The target is a YdgH/BhsA/McbA-like domain-containing protein, possibly just one domain of it: MKSLTKAFAVIALTTASFATFAATEVNSAPAGEHSIGTISESVDSGDVGVLHEKLAAKAAQEGASSYQIISTLGQNNVSGSAEIYK

The starting binder is a nanobody of 125 residues: QVQLVESGGGSVQAGGSLRLSCAASGTTSNVKVMGWFRQAPGKEREGVAALVPRFDIPYYADSVKGRFTVSLDNAKNTVYLQMNSLKPEDTALYYCAAALSLSGLQFQPDAYDYWGQGTQVTVSA

The two are predicted to dock like this:
């Protein structure tokens, strides 16, 4: 009756042990993954690459394997948001 | 080219607290991740916590989440591990490590390029 629940708990614990520091950027919702929410970040640099690096690290911190950028704004201080998936 | 020196270990009773320090020197501008690992006798080295210093983003192993906090003092190139509500199971040699890339696995030792010599933490029942 509860064997499936125990199996899922074990799988979830083992996947947390092998997470990367940076999630993978994707251009569309990845097959076999589900949205676990959105994140927003900003950097004081006008460098969009630095923003992407920060979003990738933050997505990984939230347990995501991939992220999809929704929006970016700014010139000297850039901000952005992303959908995160696992 | 990066040197890491841990300090702050010692003996404490269960329920107590300790703060470990990891001072980094050398070519530290290339460091992307600072991590904390521990190894108990007869066991494999396991990850405890990590920090991406540029963004101040921490990561924790499930076994320490809510009890340990990693933090950074940029001016001193020093990363701290605040350990609260210590348990006998936390007894281990604690290592600081540094990684030059974000592409590795959070708590796999092979992802880290430089290692300190370790500081002992002993938690008595």
């Amino acid at each position: 009756m509860k064997s499936l629940t125990k199996a899922f708990a074990v799988i979830a614990l083992t996947t947390a042990s092998f997470a990367t520091f940076a999630a993978t950027e994707v251009n569309s919702a990845p097959a076999g993954e589900h949205s676990i929410g959105t994140i927003s970040e900003s950097v004081d640099s006008g460098d969009v690459g630095v923003l992407h690096e920060k979003l990738a690290a933050k997505a990984a911190q939230e347990g995501a394997s991939s992220y999809q950028i929704i929006s970016t704004l700014g010139q000297n201080n850039v901000s952005g948001s992303a959908e995160i998936y696992k | 080219q990066v040197q890491l020196v841990e300090s702050g270990g010692g003996s404490v009773q269960a329920g107590g607290s300790l703060r470990l320090s990891c001072a980094a020197s050398g070519t530290t501008s290339n460091v992307k991740v600072m991590g904390w690992f521990r190894q108990a006798p007869g066991k494999e080295r396991e990850g405890v916590a990590a920090l991406v210093p540029r963004f101040d983003i921490p990561y924790y192993a499930d076994s320490v989440k809510g009890r340990f906090t990693v933090s950074l003092d940029n001016a001193k190139n020093t990363v701290y591990l605040q350990m609260n509500s210590l348990k006998p199971e936390d007894t281990a040699l604690y290592y600081c490590a540094a990684a030059l890339s974000l592409s590795g696995l959070q708590f796999q030792p092979d992802a880290y390029d430089y290692w300190g010599q370790g500081t002992q933490v002993t938690v008595s029942a």

The site has two parts. One is a target loop around Phe21, met chiefly by the binder's CDR3. The other is a helical face running from target Val50 to Gln61, met chiefly by CDR2. Numbering is sequential along each chain and follows no antibody scheme.

All structures and binding outcomes here are computational estimates, and none has been measured. Each mutant makes one substitution in the working design, the best binder so far, and is compared with it.

## Arg54 to Val

Binder Arg54, in CDR2, lies against target Val50 and forms a salt bridge with target Glu53. With Val here, the mutant is predicted to bind far worse. The model cannot place it reliably on the target. A short, neutral side chain cannot pair with Glu53, which probably contributes to the loss.

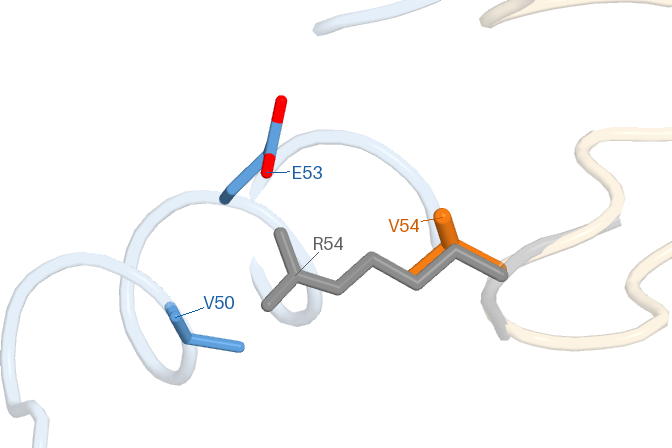
Arg54 to Val, overlaid on the earlier pose, with the old side chain gray, the new one orange, and target Val50 and Glu53 blue. Each close-up shows one of several predicted models, with close polar atoms joined by dashes; the description keeps to bonds found in a majority of the models.

## Tyr59 to Phe

In CDR2, Tyr59 touches target Phe21 and Gln61 and hydrogen-bonds to the backbone of target Phe21 and Ala57. Phe removes only its hydroxyl. The mutant ranks better and becomes the working design.

The ring gives up both hydrogen bonds but keeps its packing and adds target Ala60. Nearby, a backbone hydrogen bond with target Phe21 passes from binder Gly104 to Leu102. A wholly nonpolar ring may settle better between the target's loop and helix.

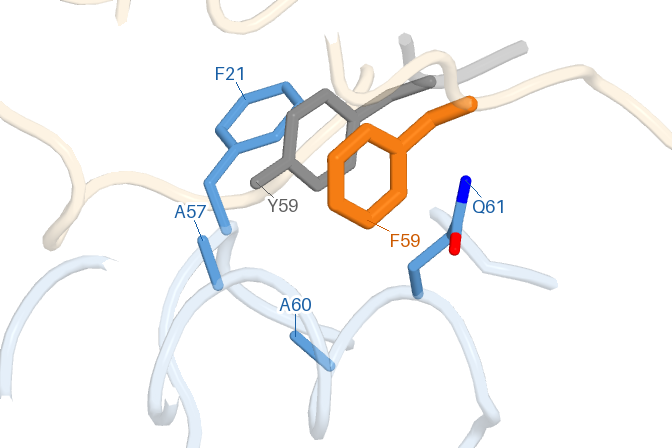
Tyr59 to Phe, with target Phe21, Ala57, Ala60 and Gln61.

## Phe107 to Ala

Phe107, in CDR3, has no lasting contact with the target. When it is cut back to Ala, predicted affinity is much lower. The binder shifts, and although Ala107 now touches target Phe21, binder Val33 and the Leu102 backbone lose their hold on that residue. The large ring may support the shape of CDR3.

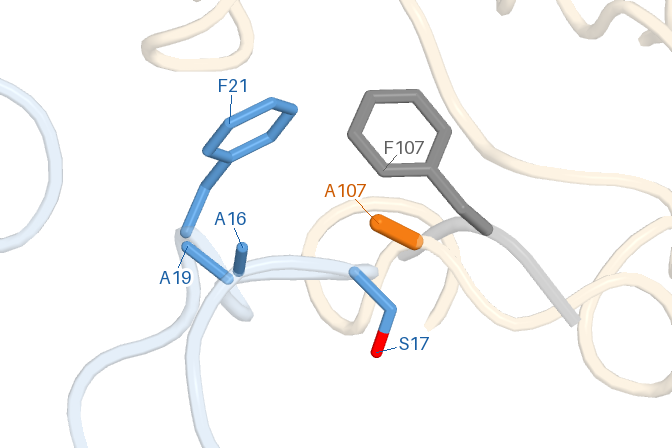
Phe107 to Ala, near target Ala16, Ser17, Ala19 and Phe21.

## Phe59 to Leu

Binder Phe59 sits against target Phe21, Ala60 and Gln61. Leu is also hydrophobic, but has no ring. This mutant ranks far worse. In a shifted pose, Leu59 keeps the two helix contacts but misses Phe21, as do binder Val33 and Ala50. Spanning both parts of the site seems to take an aromatic ring.

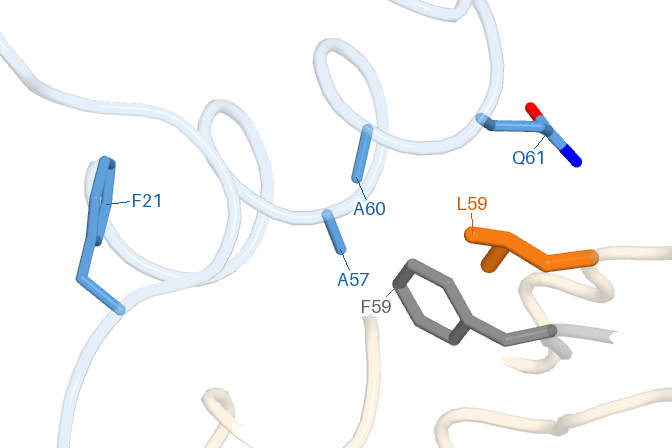
Phe59 to Leu, with target Phe21, Ala57, Ala60 and Gln61.

## Phe55 to Ser

Phe55, in CDR2, covers Val50, Glu53 and Lys54 on the target helix. The Ser mutant is far less likely to bind, by the model, and has no dependable pose. Even charged residues offer nonpolar carbon chains for a ring to rest on, and small, polar Ser probably leaves that surface bare.

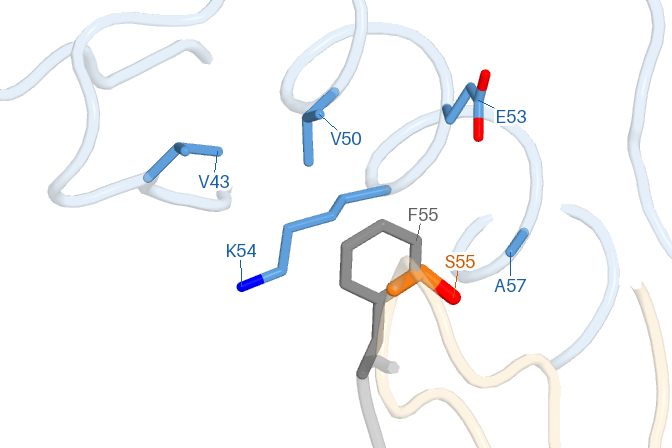
Phe55 to Ser, with target residues including Val50, Glu53 and Lys54.

## Gly104 to Tyr

Gly104, in CDR3, only grazes target Ala19, Thr20 and Phe21. With a bulky Tyr in its place, the binder ranks worse. The ring lies against target Lys6, outside the main site, and binder Asp113 gains a salt bridge to the same lysine. These added contacts do not explain the decline.

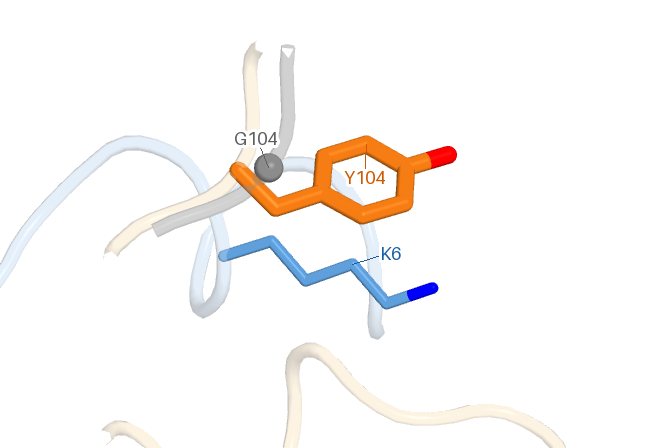
Gly104 to Tyr, beside target Lys6.

## Phe55 to Asn

Here Asn replaces the binder ring that rests on target Val50, Glu53 and Lys54. Predicted affinity is far lower, and no reliable complex emerges. Asn is larger than Ser but still polar, so the two results together suggest that this patch needs a broad hydrophobic partner.

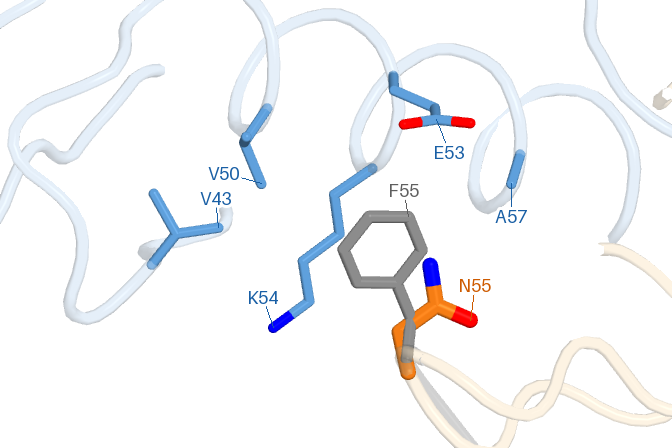
Phe55 to Asn, overlaid on the earlier pose near target Val50, Glu53 and Lys54.

## Leu105 to His

Leu105, in CDR3, makes a nonpolar contact with target Phe18. The His mutant is predicted to bind worse. His105 leaves Phe18 and hydrogen-bonds to the backbone of target Ala19. That bond may not repay the cost of taking a polar ring out of water.

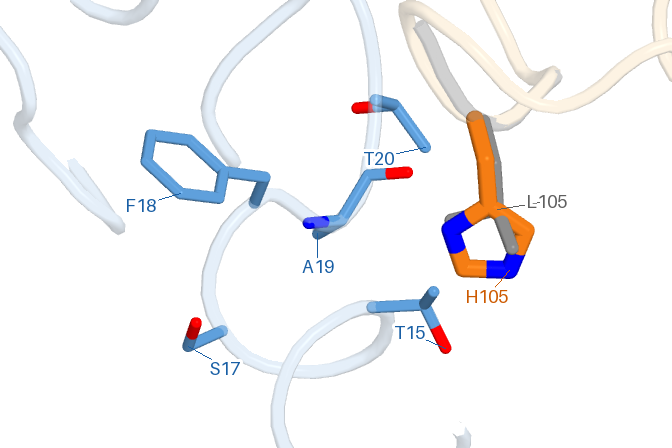
Leu105 to His, with target residues including Phe18 and Ala19.

## Gln106 to Met

Gln106, in CDR3, lies along target Ala19, Thr20 and Phe21. Its backbone pairs with that of Ala19, and its side chain hydrogen-bonds to the backbone of Thr20. With Met, similar in length but lacking the amide, predicted affinity is lower.

Met106 keeps the packing and backbone pairing but loses the Thr20 bond, a likely cause. Contacts around target Phe21 also rearrange, with binder Ala50 and Phe59 losing touch.

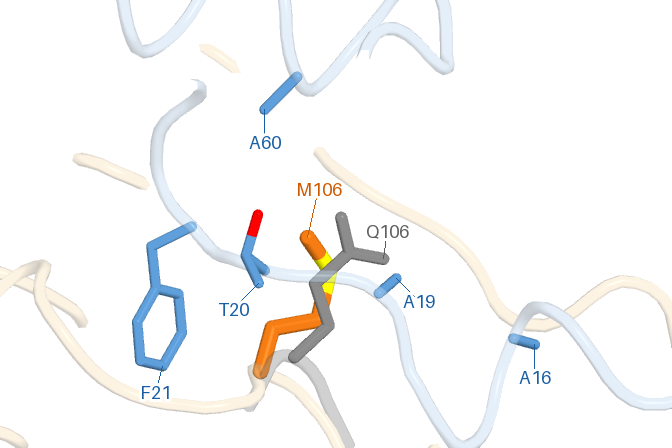
Gln106 to Met, with target residues including Ala19, Thr20 and Phe21.

## Gln108 to Lys

Gln108, in CDR3, just brushes target Ser17, and Lys puts a positive charge there. The mutant ranks far worse. Lys108 finds no steady partner, the binder moves, and its Val33, Ala50 and Phe59 all come away from target Phe21. So light an original contact cannot explain this, and the effect may act through loop shape.

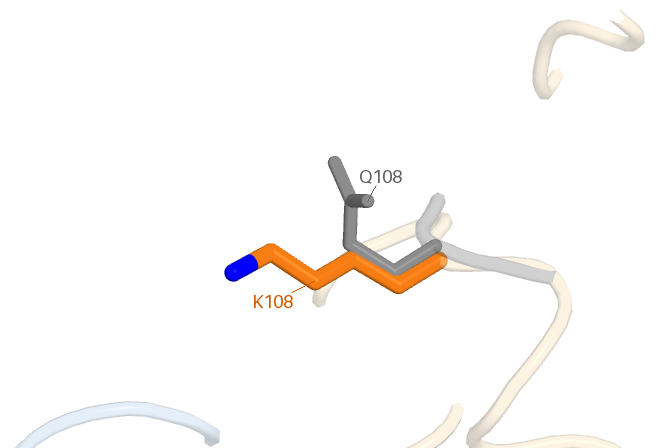
Gln108 to Lys, with the old binder overlaid on the new pose and no target residue near enough to draw.

## Ser103 to Gln

Ser103, in CDR3, makes only glancing contact with target Thr20. Lengthening it to Gln makes binding much less likely, by the model. Gln103 gains a hydrogen bond to the Thr20 backbone, but the pose shifts. Target Phe21 loses its packing with binder Val33 and Ala50 and its backbone bond with Leu102, which plausibly outweighs the gain.

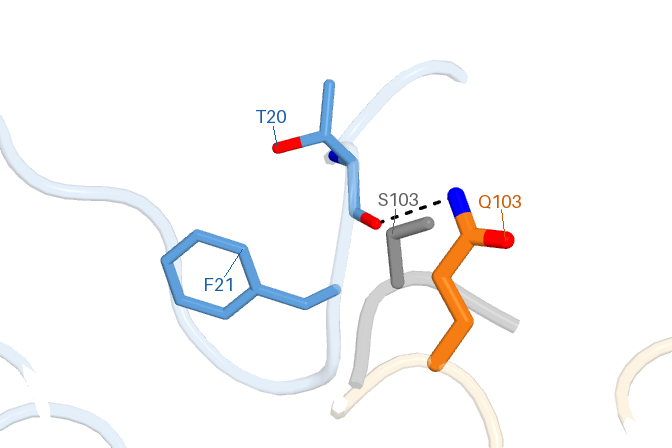
Ser103 to Gln, beside target Thr20 and Phe21.

## Leu102 to Lys

Leu102, in CDR3, touches target Phe21, Ala22 and Glu53 and shares a backbone hydrogen bond with Phe21. The Lys mutant is predicted to bind worse. Lys102 stays on Phe21 and forms a salt bridge with Glu53, but binder Lys32 loses its own bridge to that residue. The apparent result is one ion pair traded for another, with less packing.

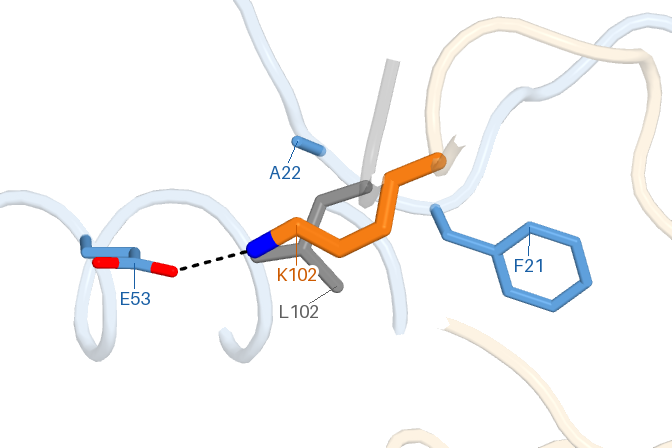
Leu102 to Lys, with target Phe21, Ala22 and Glu53.

## Phe107 to Leu

Binder Phe107, which has no steady target partner, now becomes Leu, a bulkier replacement than Ala. Predicted affinity is far lower. Leu107 makes no lasting contact either, yet the pose changes, parting binder Val33 and Ala50 from target Phe21 and binder Ile57 from target Ala57. This again suggests a structural role for the ring.

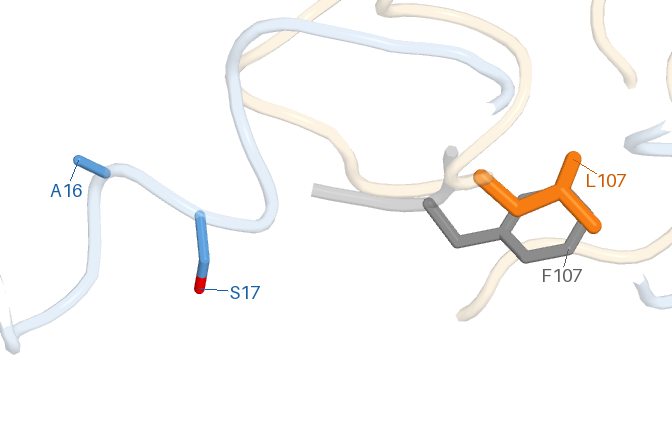
Phe107 to Leu, near target Ala16 and Ser17.

## Ile57 to Val

Binder Ile57, in CDR2, rests on target Ala57, Lys58 and Gln61. Val is one carbon smaller. The mutant ranks far worse. Val57 touches the same three residues, and binder Val52 even gains contact with target Phe21. The contacts offer no explanation, though a looser fit against the helix is possible.

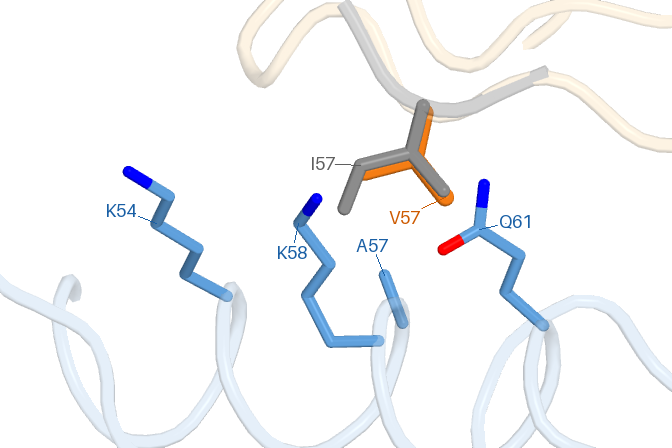
Ile57 to Val, against target Lys54, Ala57, Lys58 and Gln61.

## Gly104 to Ala

This substitution adds a methyl group to binder Gly104, which skims target Ala19, Thr20 and Phe21. The mutant is predicted to bind much worse. Ala104 holds no steady contact, and the shifted binder loses packing on target Phe21 and Ala57. The methyl may disturb the loop without gaining a contact in return.

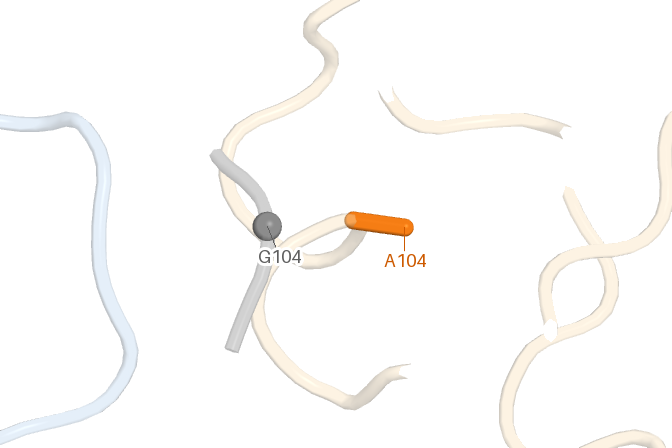
Gly104 to Ala, with the old binder overlaid on the new pose and no target residue near enough to draw.

## Gln106 to Leu

Binder Gln106 runs along target Ala19 to Phe21, its amide bonded to the Thr20 backbone. With branched, nonpolar Leu, predicted affinity is far lower. As with Met, local packing survives, while the Thr20 bond and several other contacts with Phe21 disappear. Both results point to the amide, though the contacts leave unclear why Leu costs more.

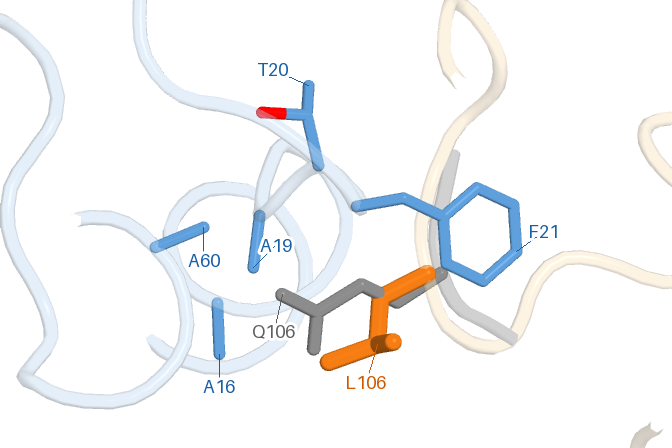
Gln106 to Leu, with target residues including Ala19, Thr20 and Phe21.

## Gly104 to Thr

Binder Gly104, at the fringe of target Ala19, Thr20 and Phe21, now takes the short, branched side chain of Thr. This mutant is predicted to bind better and becomes the working design, retaining Phe59.

Thr104 settles against target Phe21, and binder Val52 joins it. The position therefore does not require Gly. Thr probably has a suitable size and shape to meet Phe21, which neither Ala nor Tyr does.

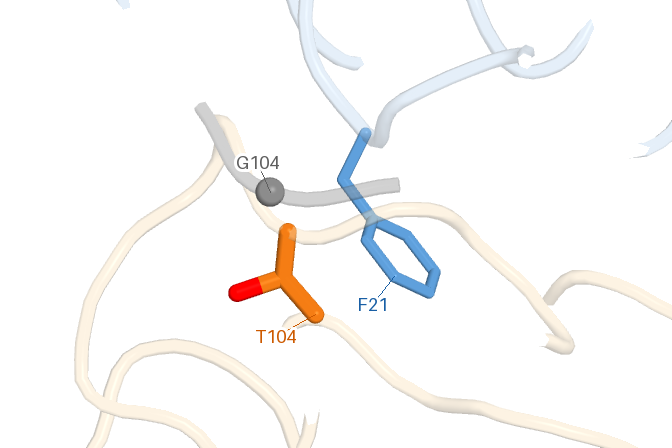
Gly104 to Thr, beside target Phe21.

## Leu102 to Trp

Binder Leu102 fits among target Phe21, Ala22 and Glu53, with a backbone bond to Phe21. With the much larger Trp, the design ranks far worse. Trp102 trades all of these for target Ala57. Binder Lys32 loses its salt bridge, and binder Val52 and Tyr112 leave Phe21. The indole is probably too large for the space.

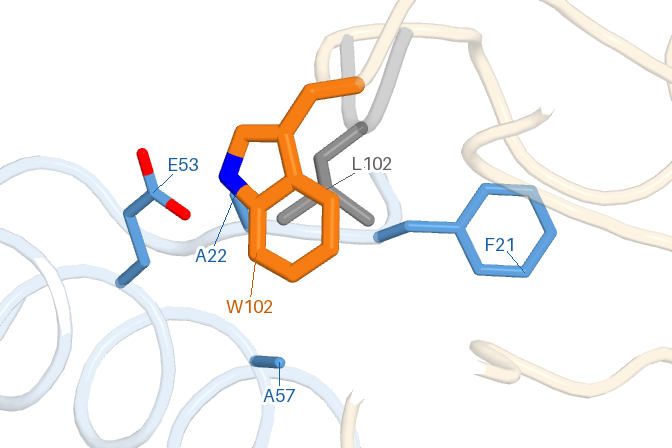
Leu102 to Trp, with target Phe21, Ala22, Glu53 and Ala57.

## Leu105 to Arg

Binder Leu105, which leans on target Phe18, becomes a long, charged Arg. Predicted affinity is about the same, and the working design keeps Leu. Arg105 lies against target Ser17 instead. Its flexible carbon chain may supply replacement packing that His does not.

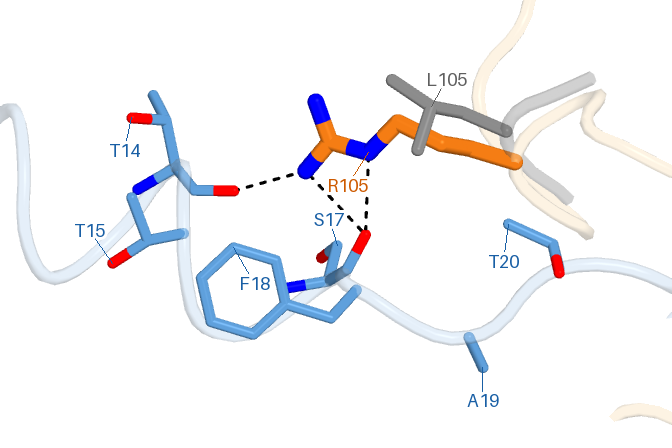
Leu105 to Arg, with target residues including Ser17 and Phe18.

## The resulting design

The best design carries Tyr59 to Phe and Gly104 to Thr: QVQLVESGGGSVQAGGSLRLSCAASGTTSNVKVMGWFRQAPGKEREGVAALVPRFDIPFYADSVKGRFTVSLDNAKNTVYLQMNSLKPEDTALYYCAAALSLSTLQFQPDAYDYWGQGTQVTVSA

It ranks far better than the starting nanobody, and its interface is predicted with confidence.

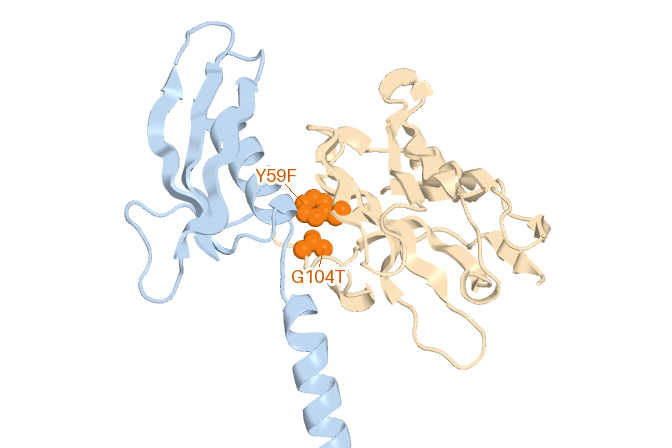
The whole final complex, with the target pale blue, the binder pale orange, and the changed side chains, Phe59 and Thr104, as orange spheres.

## What this target wants

The predictions favor a binder that surrounds target Phe21 with closely fitted, mostly nonpolar surface, here from Val33, Ala50, Val52, Phe59, Leu102, Thr104 and Tyr112. Among the residues tried, they prefer a ring without a hydroxyl at binder position 59, a medium aliphatic chain at 102 and Thr at 104. They also favor hydrogen bonds to the target loop's backbone, from the main chain of binder residues 102 and 106 and the amide of Gln106.

Against the target helix, the predictions favor the full hydrophobic bulk of binder Phe55 and Ile57, with binder Lys32 and Arg54 supplying positive charge for target Glu53. Binder position 105 accepts Leu or Arg, but His less well.

They disfavor shrinking the CDR2 side chains that cover the helix, removing the amide at binder position 106, and gaining a new contact at the expense of those around target Phe21. They also favor keeping binder Ser103, Phe107 and Gln108, which touch the target little or not at all but appear to hold CDR3 in position.